The starting design was a 69-residue minibinder set against a CAP domain-containing protein from Comamonadaceae.

Target sequence: MTTTAAPAINALRSVAQVCGAANFSAVGVLSWDARLAEAARAHSTDMAVNNFFSHTGSNGATLGGRVTAAGYAWTVVAENLTAGPGDLSAALNGWMNSPGHCQNLMLATVTQVGLACVRRQGSDQTPYWTMVLARP

Starting binder: MLEAIFELIRNGELPEARIVFQREGDKIEASFNYKYNGEEYPGALIMDFSKEEVEAYKKEFPDVVKIRR

Predicted starting complex, target first:
């Protein structure tokens, strides 16, 4: 995930995009951050294990709290979630077709990214994807 | 910045949109949920929103924005 996700995300960010009807200029390159990836993995795991789909963790954990717990001191943080896509390309396309998620992907103020995908064991459930974008 | 989402809400492009502002330490989290092409889309953004900015969004979009303590 680490070596394939950042290039794909940065390819989308490197060109102007239209999110719904809103235009976004190309934005800067994100670096992968292991702490953001761990926050993403923990949340996808929580959703898969406890069978829910929400930015609020099963124990009430917030996005900011998860990122802080992973050891990342942030000034900006954003999160995109999806469940169902079978691969990275499908997850990214889904987010780009959603105006709010597309806006998060095109945020000029974030500099780092982490992403994770967790499948639910032994079920017909589709994978849970979490992307966390942040600025220290 | 939530400019793209609020621009779309202003233009009537995000029906049933819900935006919740809630304190997260000394920052404010904006959680958004809307339907687009029949699908629900939850998202979140935490940054240094000012209280004045949040109140302005509530004033302009009273049926969409909720401020949670």
């Amino acid at each position: 995930m680490t070596t394939t996700a950042a290039p794909a995300i940065n390819a989308l960010r490197s060109v102007a995009q239209v999110c719904g009807a809103a235009n976004f200029s190309a934005v800067g390159v994100l670096s992968w951050d292991a702490r953001l990836a761990e926050a993403a993995r923990a949340h996808s795991t929580d959703m898969a294990v406890n069978n829910f789909f929400s930015h609020t963790g099963s124990n009430g954990a917030t996005l900011g709290g998860r990122v802080t717990a992973a050891g990342y001191a942030w000034t900006v943080v954003a999160e995109n979630l999806t469940a169902g896509p079978g691969d990275l390309s499908a997850a990214l396309n889904g987010w780009m077709n959603s105006p709010g998620h597309c806006q998060n992907l095109m945020l000029a103020t974030v500099t780092q990214v982490g992403l994770a995908c967790v499948r639910r064991q032994g079920s017909d459930q589709t994978p849970y994807w979490t992307m966390v974008l942040a600025r220290p | 910045m939530l400019e793209a989402i609020f621009e779309l809400i202003r233009n009537g492009e995000l029906p049933e949109a819900r935006i919740v502002f809630q304190r997260e330490g000394d920052k404010i989290e904006a959680s958004f949920n809307y339907k687009y092409n029949g699908e629900e889309y939850p998202g979140a953004l935490i940054m240094d929103f000012s209280k004045e900015e949040v109140e302005a969004y509530k004033k302009e979009f009273p049926d969409v924005v909720k401020i949670r303590r």

The binder's third strand ran alongside a target strand, with binder A44 and I46 pairing backbone to backbone with target E79 and V77. Its first helix and second strand covered the target helix bearing P99, G100 and Q103. All structures and outcomes here came from a prediction model, not from the lab. Each round was compared with the incumbent, the best design so far, and only improvements were carried forward.

## Round 1: S31R + P42S

Predicted affinity rose with S31R + P42S, which became the incumbent. Where S31 had made no steady contact, arginine reached target H55 and hydrogen-bonded to T56. S42 gave up proline's packing against target F53 and H55, but kept the backbone hydrogen bonds and added another bond to H55. Either substitution could have supplied the gain.

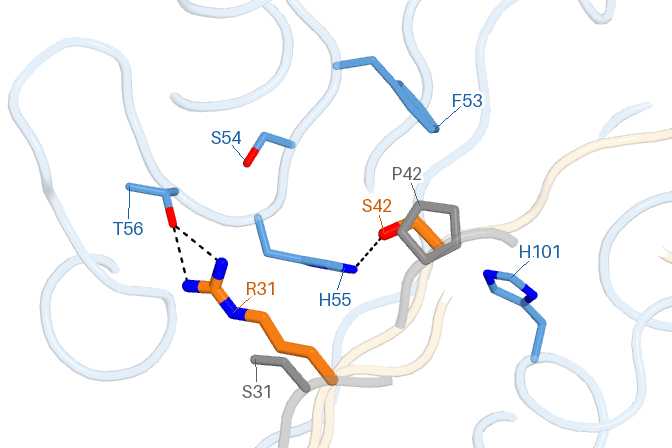
S31R + P42S near target F53, H55, T56 and H101, with old side chains gray, new ones orange and target residues blue. Here and below, any dashes link polar atoms that lie close in one sampled model; some don't hold up in repeat predictions, and the text doesn't count them.

## Round 2: E24H

The calculation disfavored E24H. Histidine lay against target G64 and W74 but lost glutamate's hydrogen bond to T62, and binder R31 let go of target T56. The new packing apparently could not replace those polar contacts.

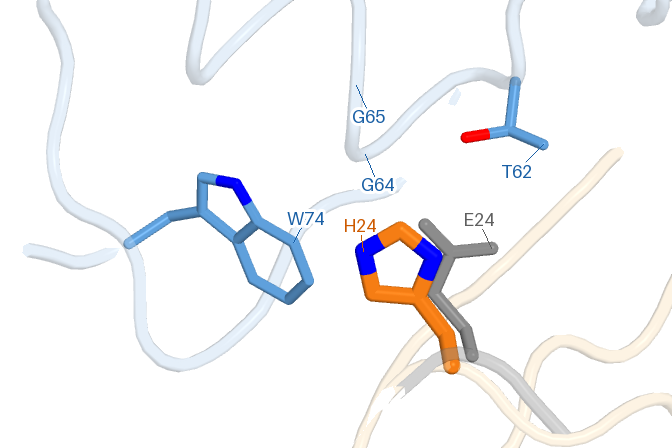
E24H beside target T62, G64 and W74.

## Round 3: A44V + L45F

A44V + L45F was predicted to be severely damaging, and the model could no longer place the binder reliably. A44 had rested on target H55 while pairing with E79, and L45 had touched target A78. Extra bulk at either position may have pushed the paired strands apart.

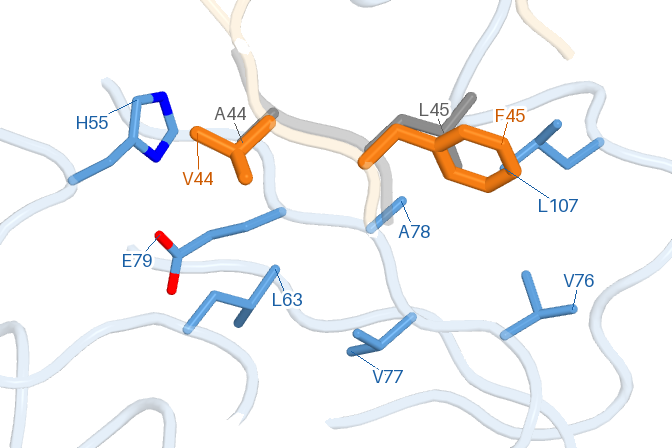
A44V + L45F near target H55, A78 and E79.

## Round 4: I5R

I5R made the design far less likely to bind, by the model. No convincing arrangement of the complex emerged. Isoleucine had sat against target G100, where a long, charged side chain was probably hard to accommodate.

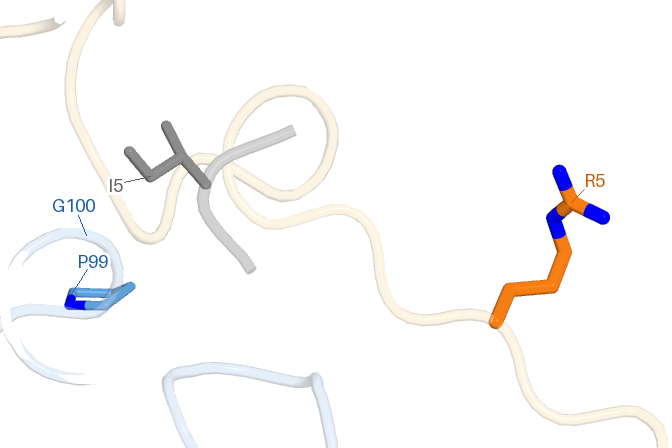
I5R near target P99 and G100, with the variant overlaid on the earlier pose.

## Round 5: I9L + F32W

The predicted effect of I9L + F32W was positive, and both were kept. Position 9 had no steady target contact with either side chain. Tryptophan retained phenylalanine's contact with target G100 and extended to N104, making the larger ring the likelier contributor, though it was not tested alone.

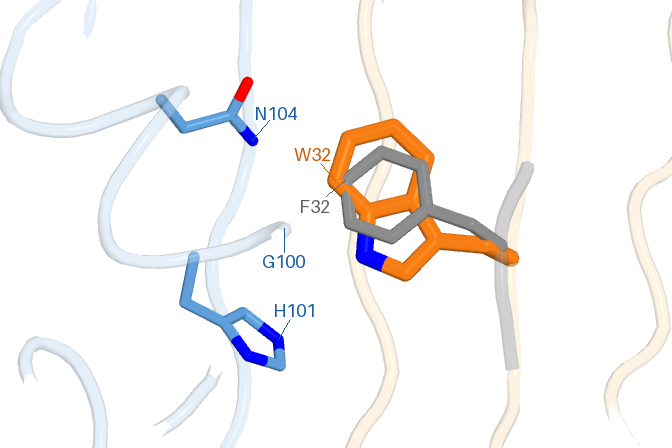
F32W beside target G100, H101 and N104.

## Round 6: E3Y + W32Y

E3Y + W32Y was predicted to be tolerated, with no clear change, so the incumbent stayed. Y3 kept the backbone bond to target Q103 and added packing on A22. Y32 still covered target G100 and formed hydrogen bonds to its backbone and to N104. Losses elsewhere, including binder Y36 against target N97, may have offset these additions.

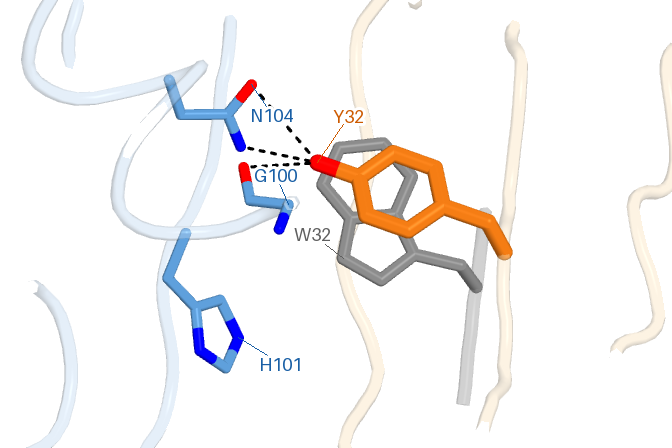
W32Y beside target G100, H101 and N104.

## Round 7: R31Y

Predicted affinity fell with R31Y. Arginine had lain against target H55 and bonded to T56, whereas tyrosine held no lasting contact. This suggested that arginine's flexible reach and hydrogen-bond donors suited the loop better than a rigid ring.

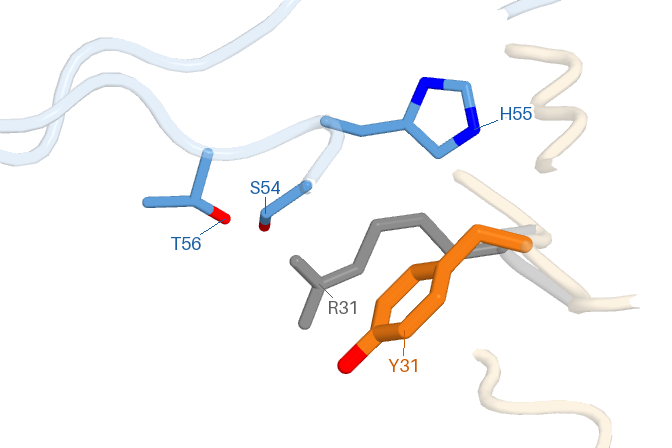
R31Y near target S54, H55 and T56.

## Round 8: S42V + A44Y

The calculation strongly disfavored S42V + A44Y and found no dependable pose. S42 had hydrogen-bonded to target H55, H101 and L81, largely through its backbone, with A44 paired to E79 nearby. Valine removed a hydroxyl and tyrosine added a large ring, and either could have upset this close fit.

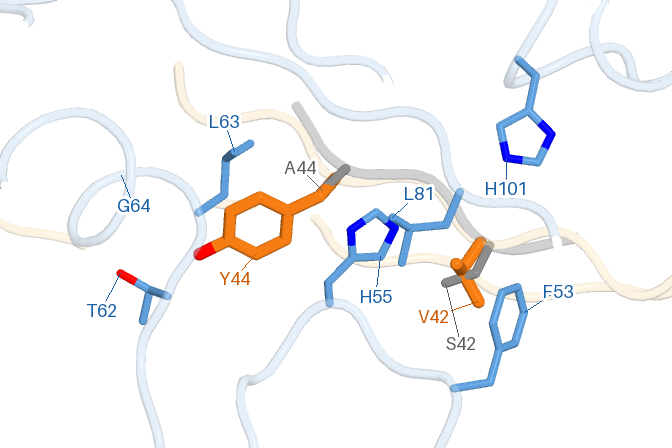
S42V + A44Y near target F53, H55, L81 and H101.

## Round 9: F21Y

F21Y was predicted to be advantageous and joined the incumbent. Neither ring at binder position 21 steadily touched the target. Binder L45 gained contact with target L107 while other contacts lapsed, leaving no clear explanation for the improvement.

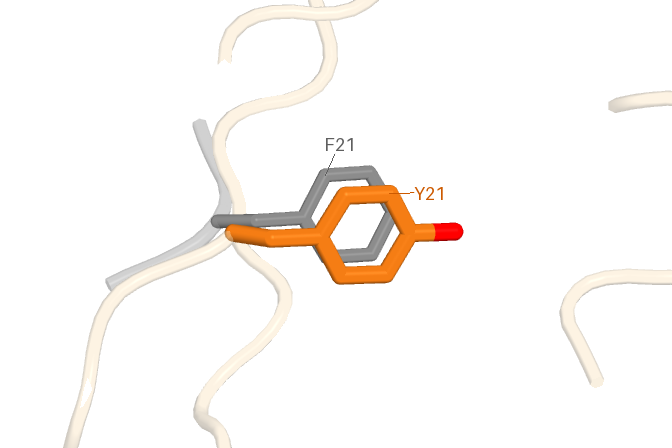
F21Y, with no target residue close enough to draw.

## Round 10: E24Q + R31N

With E24Q + R31N, predicted affinity fell sharply. Binder Q24 only grazed target T62, losing glutamate's hydrogen bond there and its packing on W74. The shorter N31 brushed target H55 and missed T56. The loss echoed the separate replacements at both positions, though each one's share was unknown.

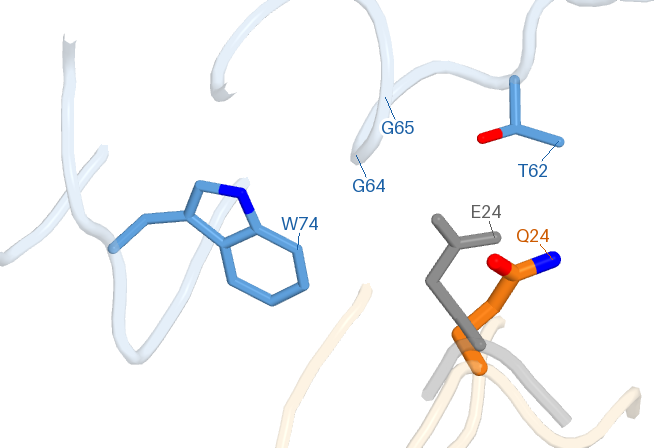
E24Q near target T62, G64 and W74.

## Round 11: F49M

F49M made binding more likely, by the model, and was carried forward. Position 49 had no stable target contact before or after, so any effect was presumably indirect. Binder E13 gained packing on target G20 and a bond to the backbone of A21, and binder L8 reached target Q103, while binder E3 and A4 lost contacts.

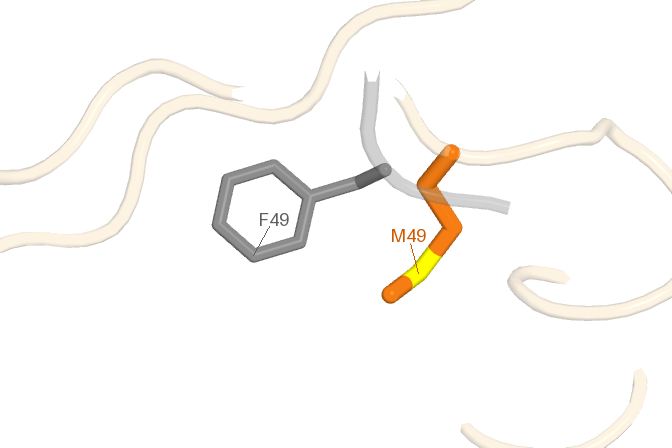
F49M, with no target residue near enough to show.

## Round 12: W32S + E40H

The predicted effect of W32S + E40H was strongly negative. Serine lost tryptophan's hold on target G100 and N104, and histidine lost glutamate's packing on target F53 and backbone bond to T82. Two separate patches came away together, so neither substitution could be singled out.

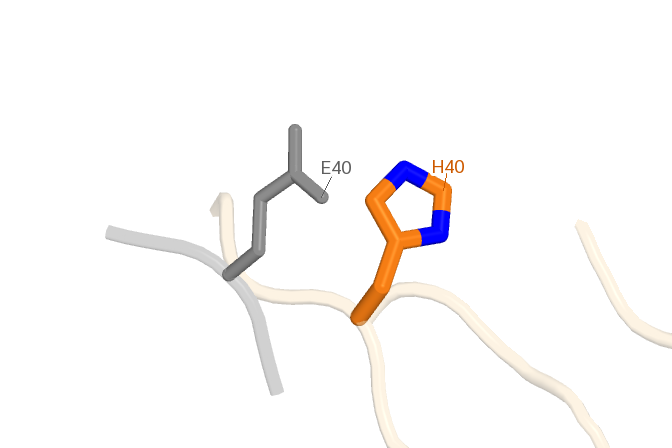
E40H, with the old binder overlaid on the new pose and no target residue close enough to draw.

## Round 13: L14S + Y36L

The design was much less likely to bind with L14S + Y36L, by the model. L14 had only skimmed target G100, and serine made no steady contact. Y36 had packed against target G94 and N97 and hydrogen-bonded to N97, which leucine scarcely reached. Losing tyrosine was the more visible cost, but L14 might also have supported the binder's fold.

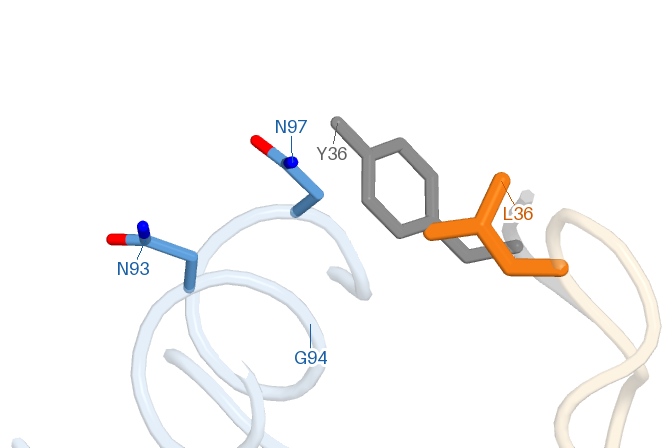
Y36L beside target N93, G94 and N97.

## Round 14: L8F

L8F was heavily disfavored by the calculation. Phenylalanine kept leucine's contact with target P99 but exchanged Q103 for G20, and binder E13 lost its contacts with target G20, A21 and P99. The ring may have displaced that neighboring loop.

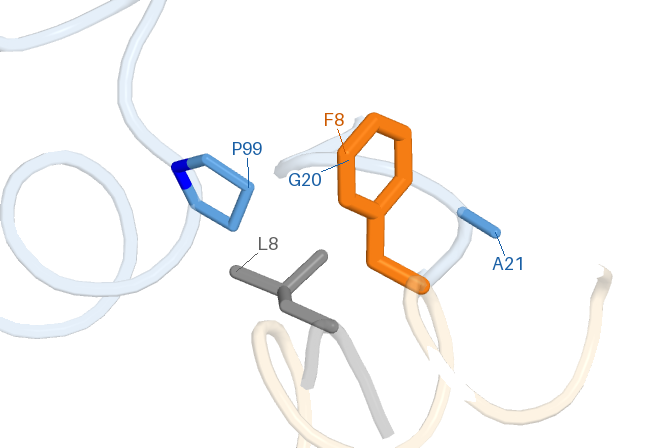
L8F near target G20, A21 and P99, with the old binder overlaid on the new pose.

## Round 15: I46Y

I46Y was predicted to be damaging. Tyrosine preserved the strand pairing and the packing on target L63, W74 and V77, and even bonded to the backbone of G64. Binder L45, however, lost target L107. Isoleucine perhaps fitted this hydrophobic patch better, but the contacts did not fully explain the decline.

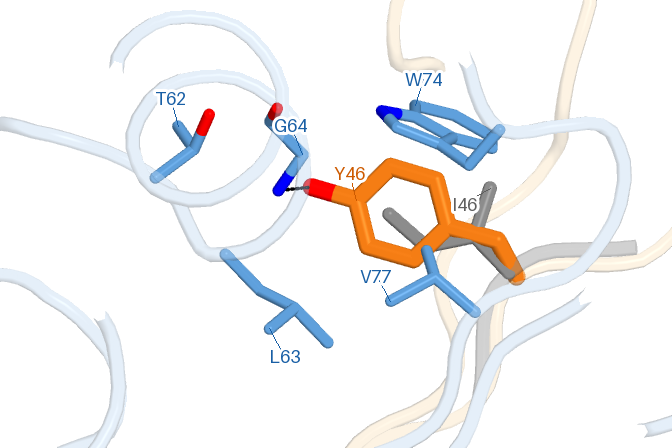
I46Y among target L63, G64, W74 and V77.

## Round 16: A4I

Predicted affinity dropped steeply with A4I. Alanine had touched target F24, and isoleucine added A22 and Q103. Meanwhile binder L8 lost target Q103, and binder E13 lost target G20 and A21, suggesting that the added bulk had shifted the helix.

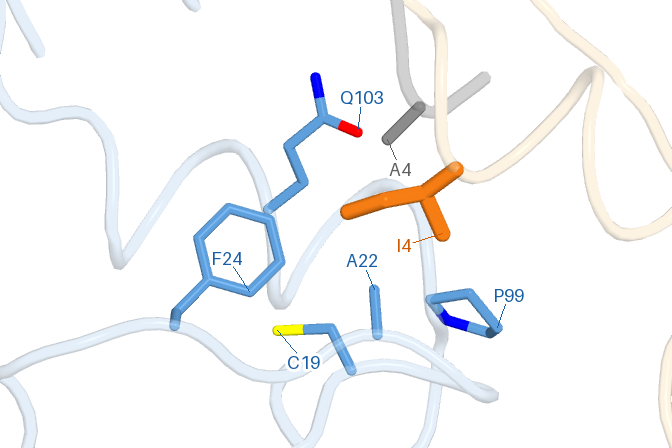
A4I near target A22, F24 and Q103, with the old binder overlaid on the new pose.

## Round 17: Y41R + A44H

Y41R + A44H had a severely negative predicted effect, leaving the binder's placement uncertain. Y41 had packed against target T82, G94 and W95, and A44 against H55. Every enlargement of A44 had ended this way, which hinted at crowding, but each came with a second substitution.

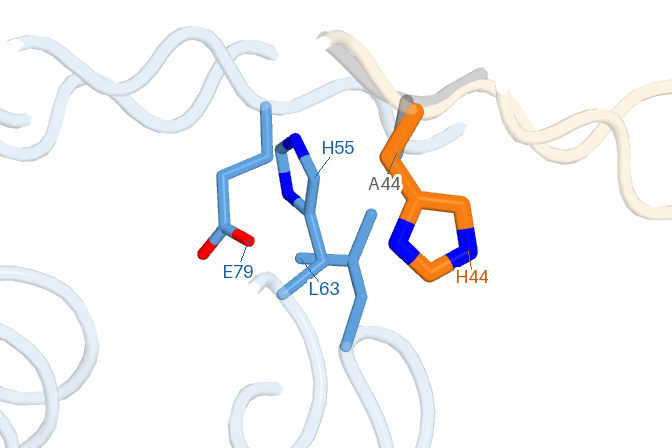
A44H near target H55, L63 and E79.

## What the target wanted

The best design came from round 11 and carried I9L + F21Y + S31R + F32W + P42S + F49M. It had a confidently modelled interface and was predicted to be far more likely to bind than the start.

Final binder: MLEAIFELLRNGELPEARIVYQREGDKIEARWNYKYNGEEYSGALIMDMSKEEVEAYKKEFPDVVKIRR

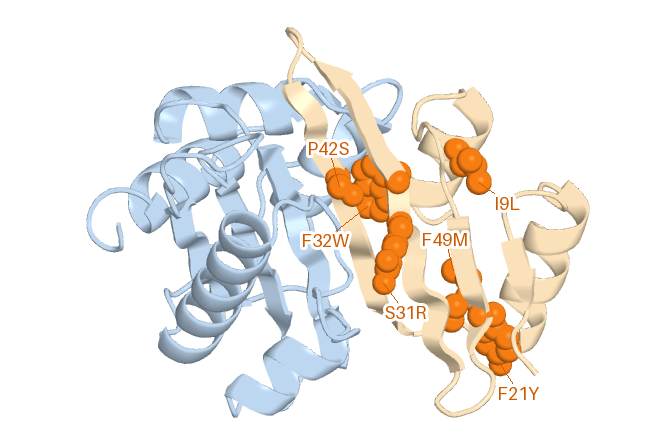
The final complex, with the target pale blue, the binder pale orange and side chains changed from the start as orange spheres.

The predictions favored a binder strand paired closely with the target, with S42, A44 and I46 facing target L81, E79 and V77. Small side chains appeared to suit positions 42 and 44, and isoleucine suited the patch of target L63, W74 and V77. Aromatic residues covered the target helices, with binder W32 on G100 and N104, Y36 on N97, and Y41 on G94 and W95. Among polar residues, the model preferred binder R31, bonded to target T56, and E24, although E24 held no steady contact in the final pose.

On the binder's first helix, the predictions favored small A4 and aliphatic I5 and L8 against target F24, P99 and Q103. They argued against arginine at 5, extra bulk at 4, 8 and 46, and probably any enlargement at 44, even where a bigger side chain offered new contacts.